Fitting a minibinder to a plant histidine-containing phosphotransfer protein

The chemical problem at this site is that hydrophobic helical surface lies right beside serines, charged side chains and a glycine-containing loop with exposed backbone. A binder has to cover the greasy part without stranding the polar groups around it. The target is a flowering-plant histidine-containing phosphotransfer protein, and the binder has 74 residues. All structures and binding changes here are computed, and none has been checked by measurement.

Target: MAAAALREQLNALLSSMFASGLVDEQFQQLQMLQEDGGTPGFVAEVVTLFCDDADRIISELAALLDQPIVDFDKVDAYVHQLKGSSASVGAQKVKFTCMQFRQLCQDKNRDGCIMALAVVRNEFYDLRNKFQTMLQLEQQIQAQQ

Starting binder: MSGGAREEEIEAALERLKREEPVLAIVFAEFARALRMEEAGIDPEKNRRNAEKVAEFLRENAEDFEEVREVVNQ

In silico complex, binder last:
Amino acid sequence: MAAAALREQLNALLSSMFASGLVDEQFQQLQMLQEDGGTPGFVAEVVTLFCDDADRIISELAALLDQPIVDFDKVDAYVHQLKGSSASVGAQKVKFTCMQFRQLCQDKNRDGCIMALAVVRNEFYDLRNKFQTMLQLEQQIQAQQ
Amino acid sequence: MSGGAREEEIEAALERLKREEPVLAIVFAEFARALRMEEAGIDPEKNRRNAEKVAEFLRENAEDFEEVREVVNQ
Repeated sequence: MAAAALREQLNALLSSMFASGLVDEQFQQLQMLQEDGGTPGFVAEVVTLFCDDADRIISELAALLDQPIVDFDKVDAYVHQLKGSSASVGAQKVKFTCMQFRQLCQDKNRDGCIMALAVVRNEFYDLRNKFQTMLQLEQQIQAQQ
Repeated sequence: MSGGAREEEIEAALERLKREEPVLAIVFAEFARALRMEEAGIDPEKNRRNAEKVAEFLRENAEDFEEVREVVNQ
């Protein structure tokens, strides 16, 4: 009874994330790996690591861009890592903004990089909040079973 | 044990992934786990299928990682 309502909430959340482009088909492929005989909690582990890693990378990027002389090679390396992780988890918006961010690094455009970081941070916070809600709903569903 | 050299390759691929693509490191660990369970005879048909599904994901998403390709294509 309660589990059915929670599943409807979870499905609605997932549908909204796909419809808004926060996640793409890559995320669906991760879900299918878990559903088709994969380890229980596999998606939760992937999502948790992605969020922790993205948080750390964004903090490092902010510190690098705050320096009087910006080391754009280091900035680019961190953005490249975040782009890769976003592509693998299916975080479409973050991935696309990282692609633009890398171009700004190559142009050594400090102000452009600062603006791109703000966009990435906002897109990531939106995604992280949705992922956290998804995990909470999954835990509540597990607790009813 | 029969997997000595392969285990070294798995550990090397895992180490590189942890540094450069941590999300893929989790996916690769899932592959390695299924492979080890198959080799141990634990639900070997199921774990072979699981390992192959994860290997396919890795082939599509870890193209730039030769160490991963070498392990999943064996």

At the start, the binder's second helix lays Val23, Ile26 and Val27 on a target patch including Phe42, Val46, Leu49 and Phe50, while its Glu30 and Arg33 hydrogen-bond to target Thr39. From the third helix, binder Phe57 meets target Gln29, Leu30 and Leu33. Each mutant is made from the best design so far, and substitutions always refer to the binder.

1. Ile26 to Gln is predicted to leave binding about level with the starting design. Glutamine lies against the same target Phe42, Glu45, Val46 and Leu49, so its methylenes may be an adequate stand-in for isoleucine. Ile26 stays.

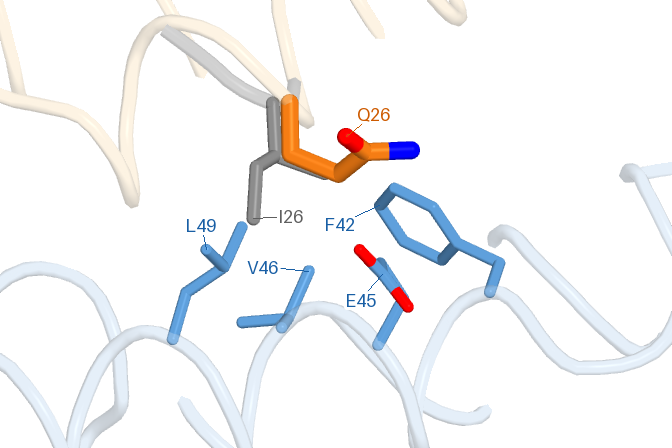
Ile26 to Gln beside target Phe42, Glu45, Val46 and Leu49, with the old side chain gray, the new one orange and target residues blue. These views use one predicted model apiece and draw its polar contacts as dashes; the discussion ignores those that don't recur across predictions.

2. Asn47 to Tyr moves predicted binding upward. Asparagine has no lasting target contact, whereas tyrosine reaches target Gly37. Glycine leaves its backbone accessible, which plausibly suits a flat ring. Binder Glu30 and Arg33 also settle against target Thr39. This becomes the best design so far.

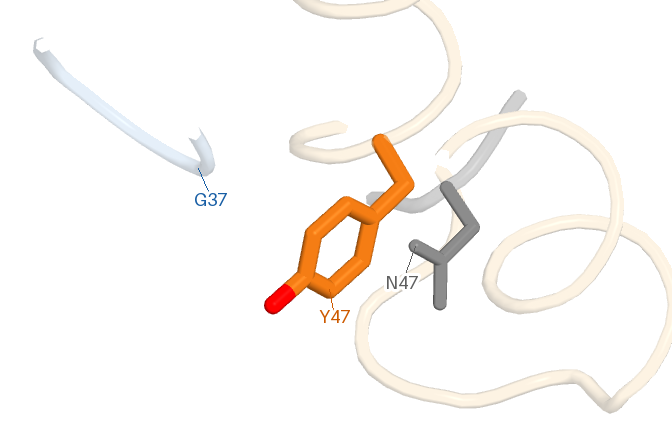
Asn47 to Tyr with target Gly37.

3. With Val54 to Lys, binding is expected to fall sharply. Valine only grazes target Leu33, and lysine grazes Leu33 and Gly38, while binder Glu30 and Arg33 lose their packing against target Thr39. A long, charged side chain may be hard to accommodate beside the leucine and the loop. Val54 stays.

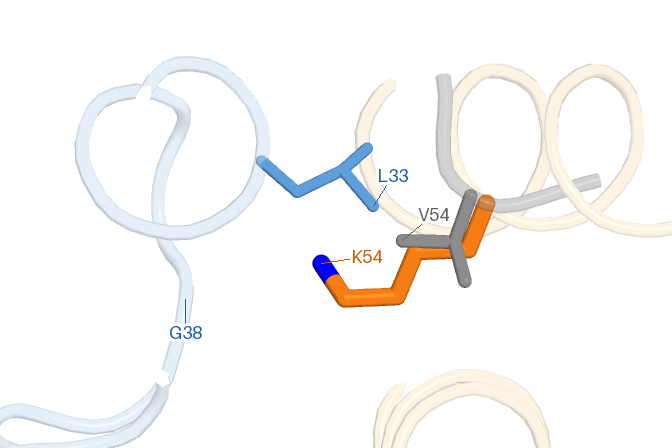
Val54 to Lys near target Leu33 and Gly38.

4. Val23 to Ile, Arg33 to Glu and Lys53 to Arg together give a much weaker predicted binder. Ile23 still meets target Phe50, and Arg53 trades backbone hydrogen bonds for a salt bridge with target Asp36. Glu33, however, loses arginine's hydrogen bonds to target Gly37 and Thr39. Putting an acid in place of a donor near an acidic loop is a reasonable suspect, though untested alone. None is kept.

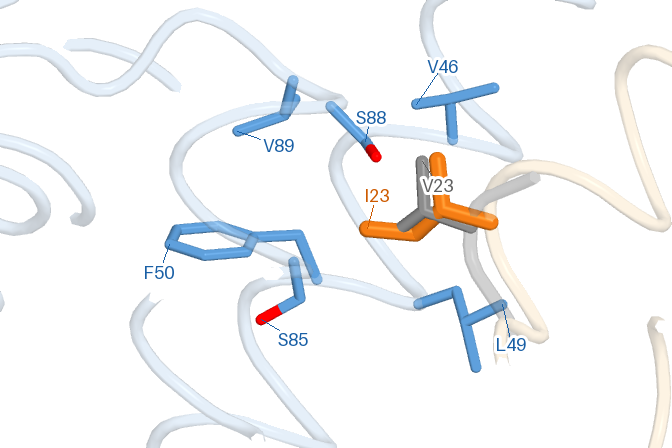
Val23 to Ile among target Leu49, Phe50, Ser85, Ser88 and Val89.

5. For Glu20 to Gln with Pro22 to Asp, the predicted direction is steeply downward. Beforehand, Glu20 brushes target Gln81 and Pro22 rests on target Leu49. The mutant cannot be placed reliably, so its contacts are unknown. Aspartate might be unwelcome beside target Leu49 and Asp53, but that is conjecture. Both are dropped.

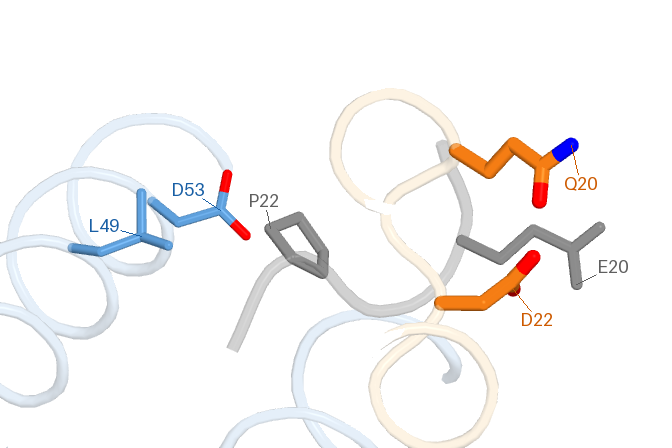
Pro22 to Asp and Glu20 to Gln, overlaid on the earlier design's pose, with target Leu49 and Asp53.

6. Once Glu30 becomes Tyr, binding is expected to decrease greatly. Glutamate hydrogen-bonds to both the side chain and backbone of target Thr39. Tyrosine keeps contact with target Phe42 but bonds to the backbone of target Leu33 instead, and binder Tyr47 leaves target Gly37. The ring apparently cannot replace a carboxylate's hold on the loop. Glu30 stays.

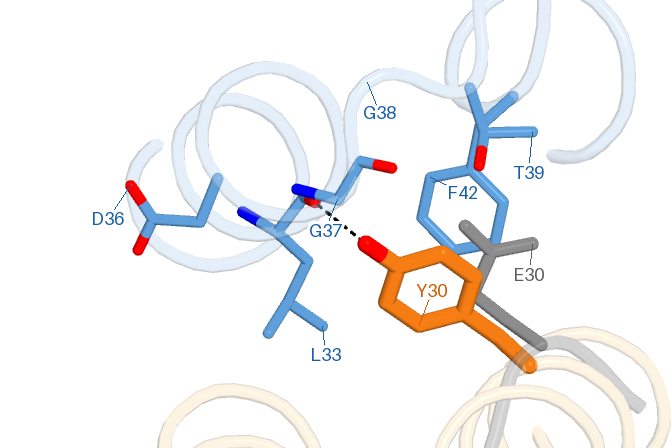
Ile26's helix neighbor Glu30 changed to Tyr, with target Leu33, Gly37, Thr39 and Phe42.

7. Ile26 to Pro with Arg33 to Asn may weaken modelled binding considerably. Proline touches the same target residues as isoleucine, but lacks the backbone NH that a helix normally uses. The short Asn33 gives up arginine's contacts with target Gly37 and Thr39. Either could be responsible, and neither is carried forward.

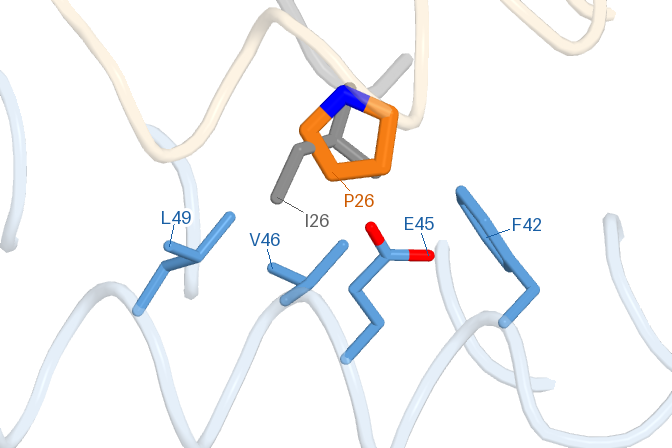
Ile26 to Pro against target Phe42, Glu45, Val46 and Leu49.

8. Leu24 to His, Val27 to Ile and Tyr47 to Leu send predicted binding far down. The original residues contact target Ser88, Phe42 and Gly37, respectively. No trustworthy arrangement emerges for the mutant, so contacts cannot distinguish the effects of added polarity, added bulk and a missing ring. All three are discarded.

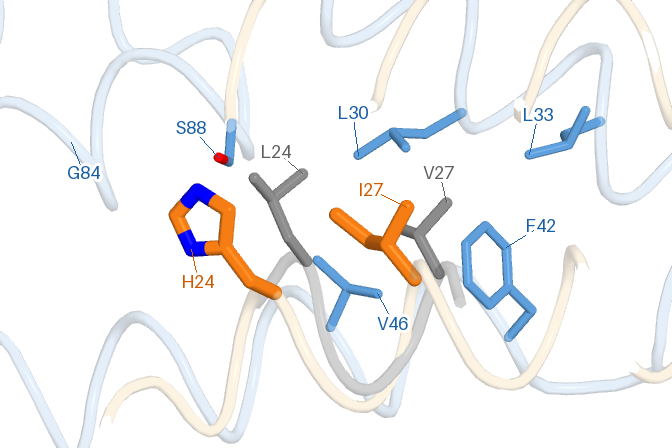
Val27 to Ile and Leu24 to His near target Leu30, Leu33, Phe42, Val46 and Ser88.

9. With Glu21 to Gln, Asn50 to His and Asn73 to Asp, binding is expected to increase. Gln21 stays against target Gly84 and adds hydrogen bonds to the backbone of target Gln81 and Ser85; an amide can donate as well as accept. His50 spreads across target Leu33, Gly37 and Gly38, moving its backbone hydrogen bond from Leu33 to Gly37. Position 73 remains out of contact. The credit cannot be divided, and all three enter the best design so far.

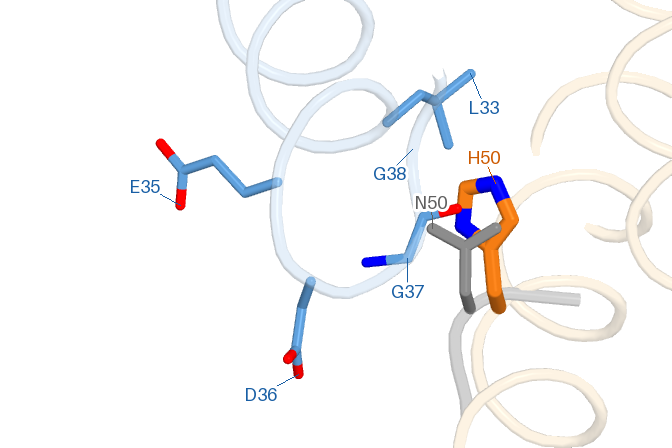
Asn50 to His beside target Leu33, Gly37 and Gly38.

10. His50 to Gln should leave predicted binding roughly unchanged. Glutamine covers less of the target loop, but still touches Gly37 and hydrogen-bonds to the backbone of Leu33. Binder Arg49 also gains a salt bridge to target Asp36. The ring therefore seems dispensable if another backbone-bonding side chain replaces it. His50 is retained.

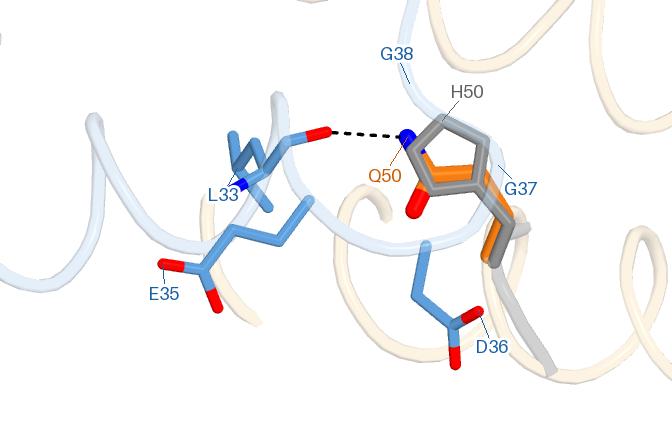
His50 to Gln beside target Leu33, Asp36, Gly37 and Gly38.

11. Ala13 to Ile with Asn61 to Val pushes predicted binding up. Asn61 hydrogen-bonds to target Gln26, whereas valine nestles against target Gln26, Ala87 and Ser88. Binder Phe57 also reaches Ser88, and binder Gln21 trades its earlier contacts for a hydrogen bond to the backbone of target His80. Better packing at 61 is the visible explanation, but Ile13, though away from the target, could help indirectly. The pair joins the best design so far.

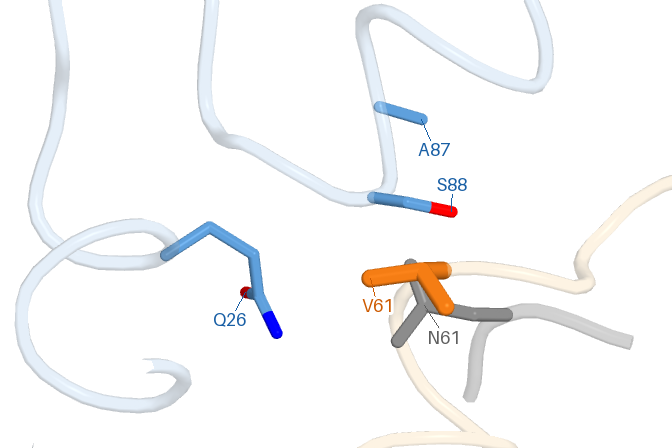
Asn61 to Val with target Gln26, Ala87 and Ser88.

12. Given Gln21 to Met, Tyr47 to Ala and Arg49 to Tyr, binding is expected to drop a long way. Met21 touches target Gln81 and Gly84 but loses the bond to the His80 backbone. Ala47 no longer reaches target Gly37, and Tyr49 merely skims target Asp36, where arginine forms a salt bridge. With several interactions removed at once, no single cause stands out. None is kept.

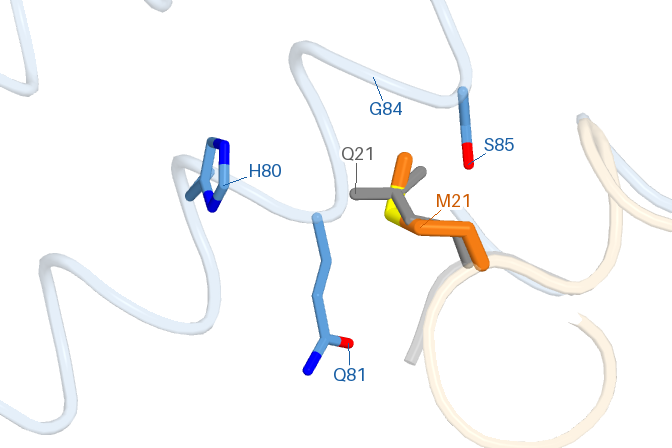
Gln21 to Met near target His80, Gln81, Gly84 and Ser85.

13. Glu60 to Leu, Glu63 to Met and Asp64 to Met make the predicted interaction much weaker. Position 60 hardly meets target Gln26 either way. Met63 loses the salt bridge to target Lys95, while Met64 still touches target His80 but loses the hydrogen bond to it and the salt bridge to target Lys83. This basic edge probably prefers acidic partners. The acids stay.

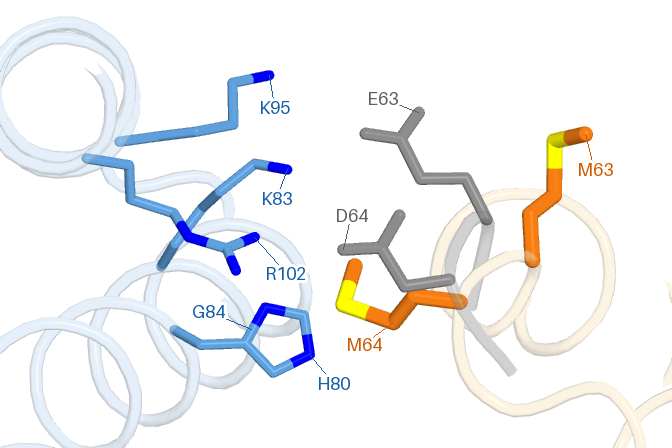
Asp64 to Met and Glu63 to Met facing target His80, Lys83, Lys95 and Arg102.

14. For Gln21 to Val, Val54 to Thr and Val61 to Thr, predicted binding heads sharply downward. Val21 contacts target Gly84 and Ser85 without glutamine's hydrogen bond. Thr54 keeps the contact Val54 now makes with target Leu33, but Thr61 loses target Ala87 and only brushes Gln26 and Ser88. Threonine resembles valine in shape, so its hydroxyl may be the difficulty, although position 21 confounds that reading. The set is dropped.

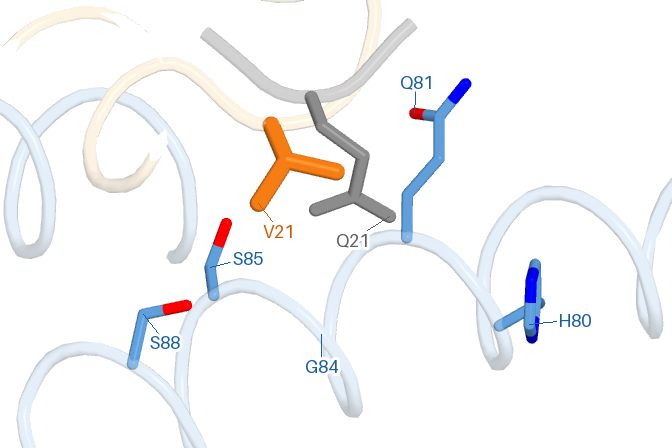
Gln21 to Val near target His80, Gly84, Ser85 and Ser88.

15. With Val23 to Ile and Phe57 to Val, binding is expected to decrease substantially. Ile23 keeps valine's contacts and adds target Ser88. Val57 retains target Gln29 and Leu33 but loses Leu30 and Ser88, suggesting that the ring fills space valine cannot. Ile23 is not cleared, though, since mutant 4 contains it too. Neither is adopted.

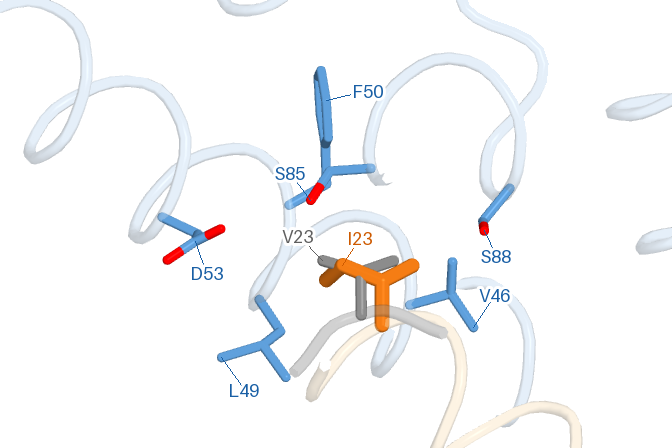
Val23 to Ile among target Leu49, Phe50, Ser85 and Ser88.

16. Glu60 to Gln leaves the binder about as strong in the prediction. A glancing contact with target Gln26 becomes a hydrogen bond, but at the rim such a bond may do little more than replace one to water. Glu60 stays.

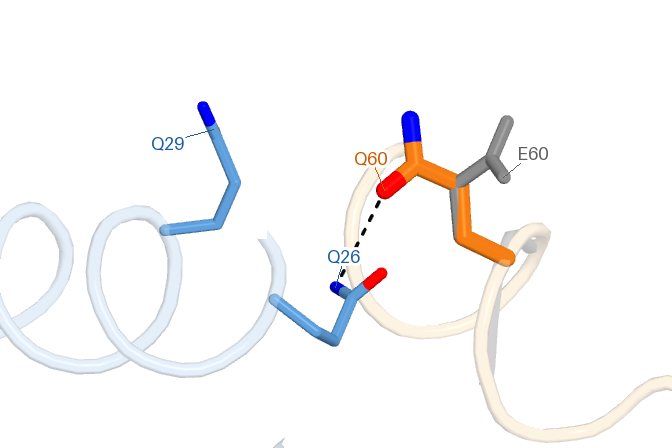
Glu60 to Gln with target Gln26 and Gln29.

17. Gln21 to Tyr takes predicted binding steeply down. Tyrosine leans on target Gln81 instead of bonding to the His80 backbone, and the binder shifts position. Binder Val27 leaves target Phe42 for Leu30 and Val46, and binder Arg33 loses its packing against target Thr39. The ring seems too bulky to fit here without disturbing the rest of the interface. Gln21 stays.

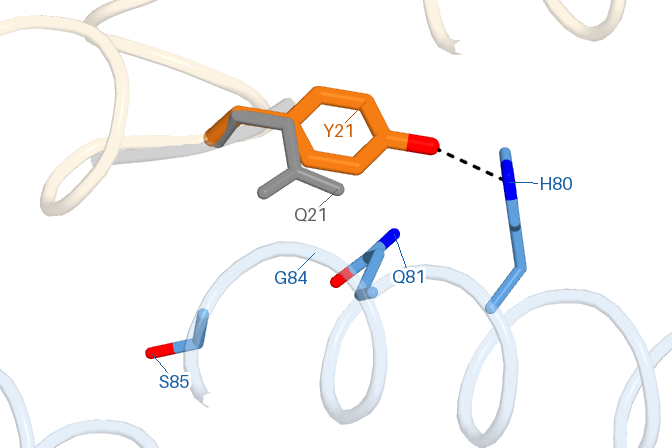
Gln21 to Tyr near target His80, Gln81, Gly84 and Ser85.

18. Once Gln21 becomes Leu and Arg33 becomes His, binding is expected to be far weaker. The original residues hydrogen-bond to target His80 and to target Gly37 and Thr39, respectively. Leucine's side chain cannot hydrogen-bond and histidine lacks arginine's reach, but the mutant's placement is too uncertain to show what happens. Neither is kept.

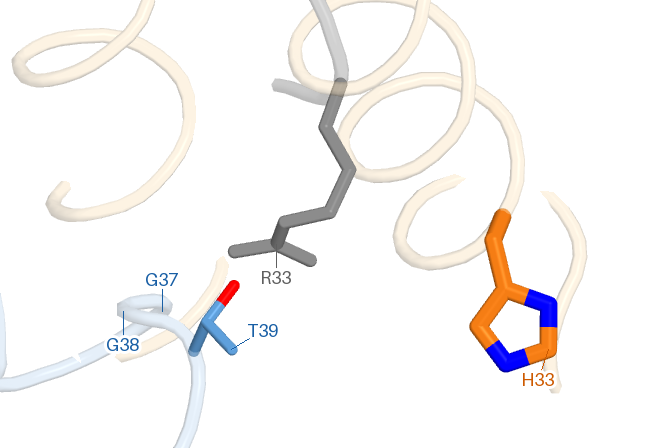
Arg33 to His, overlaid on the earlier design's pose, with target Gly37, Gly38 and Thr39.

The best design overall is mutant 11, which carries Ala13 to Ile, Glu21 to Gln, Asn47 to Tyr, Asn50 to His, Asn61 to Val and Asn73 to Asp. It is predicted to bind far better than the start, with a confidently modelled interface.

Final binder: MSGGAREEEIEAILERLKREQPVLAIVFAEFARALRMEEAGIDPEKYRRHAEKVAEFLREVAEDFEEVREVVDQ

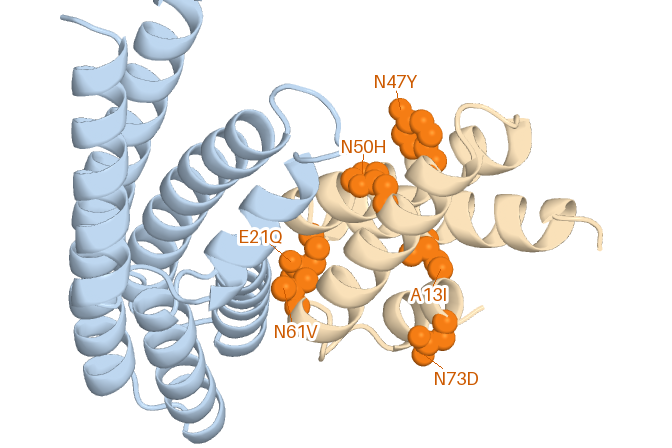
The whole final complex, with the target pale blue, the binder pale orange and side chains that differ from the start as orange spheres.

So what does this target want? The predictions favor a mostly nonpolar center, with binder Val23, Ile26 and Val27 over the patch around target Phe42 and Phe50, although glutamine is tolerated at 26. Alongside it, they favor a large ring at binder 57 against target Leu30 and Leu33, and compact hydrophobic residues at 54 and 61.

The target loop from Glu35 to Thr39 appears to want hydrogen bonds and flat surfaces: binder Glu30 and Arg33 for Thr39, Tyr47 over Gly37, His or Gln at 50 for the backbone, and Arg49 opposite Asp36. On the other side, the models favor binder Gln21 by the target His80 backbone, and acids at binder 63 and 64 facing target Lys95 and Lys83.

The clearest things to avoid, each predicted to be costly alone, are tyrosine at binder 21 or 30 and lysine at 54. Replacing Arg33, shrinking Phe57 or removing the acids at 63 and 64 also looks unfavorable, though that evidence comes only from combined substitutions.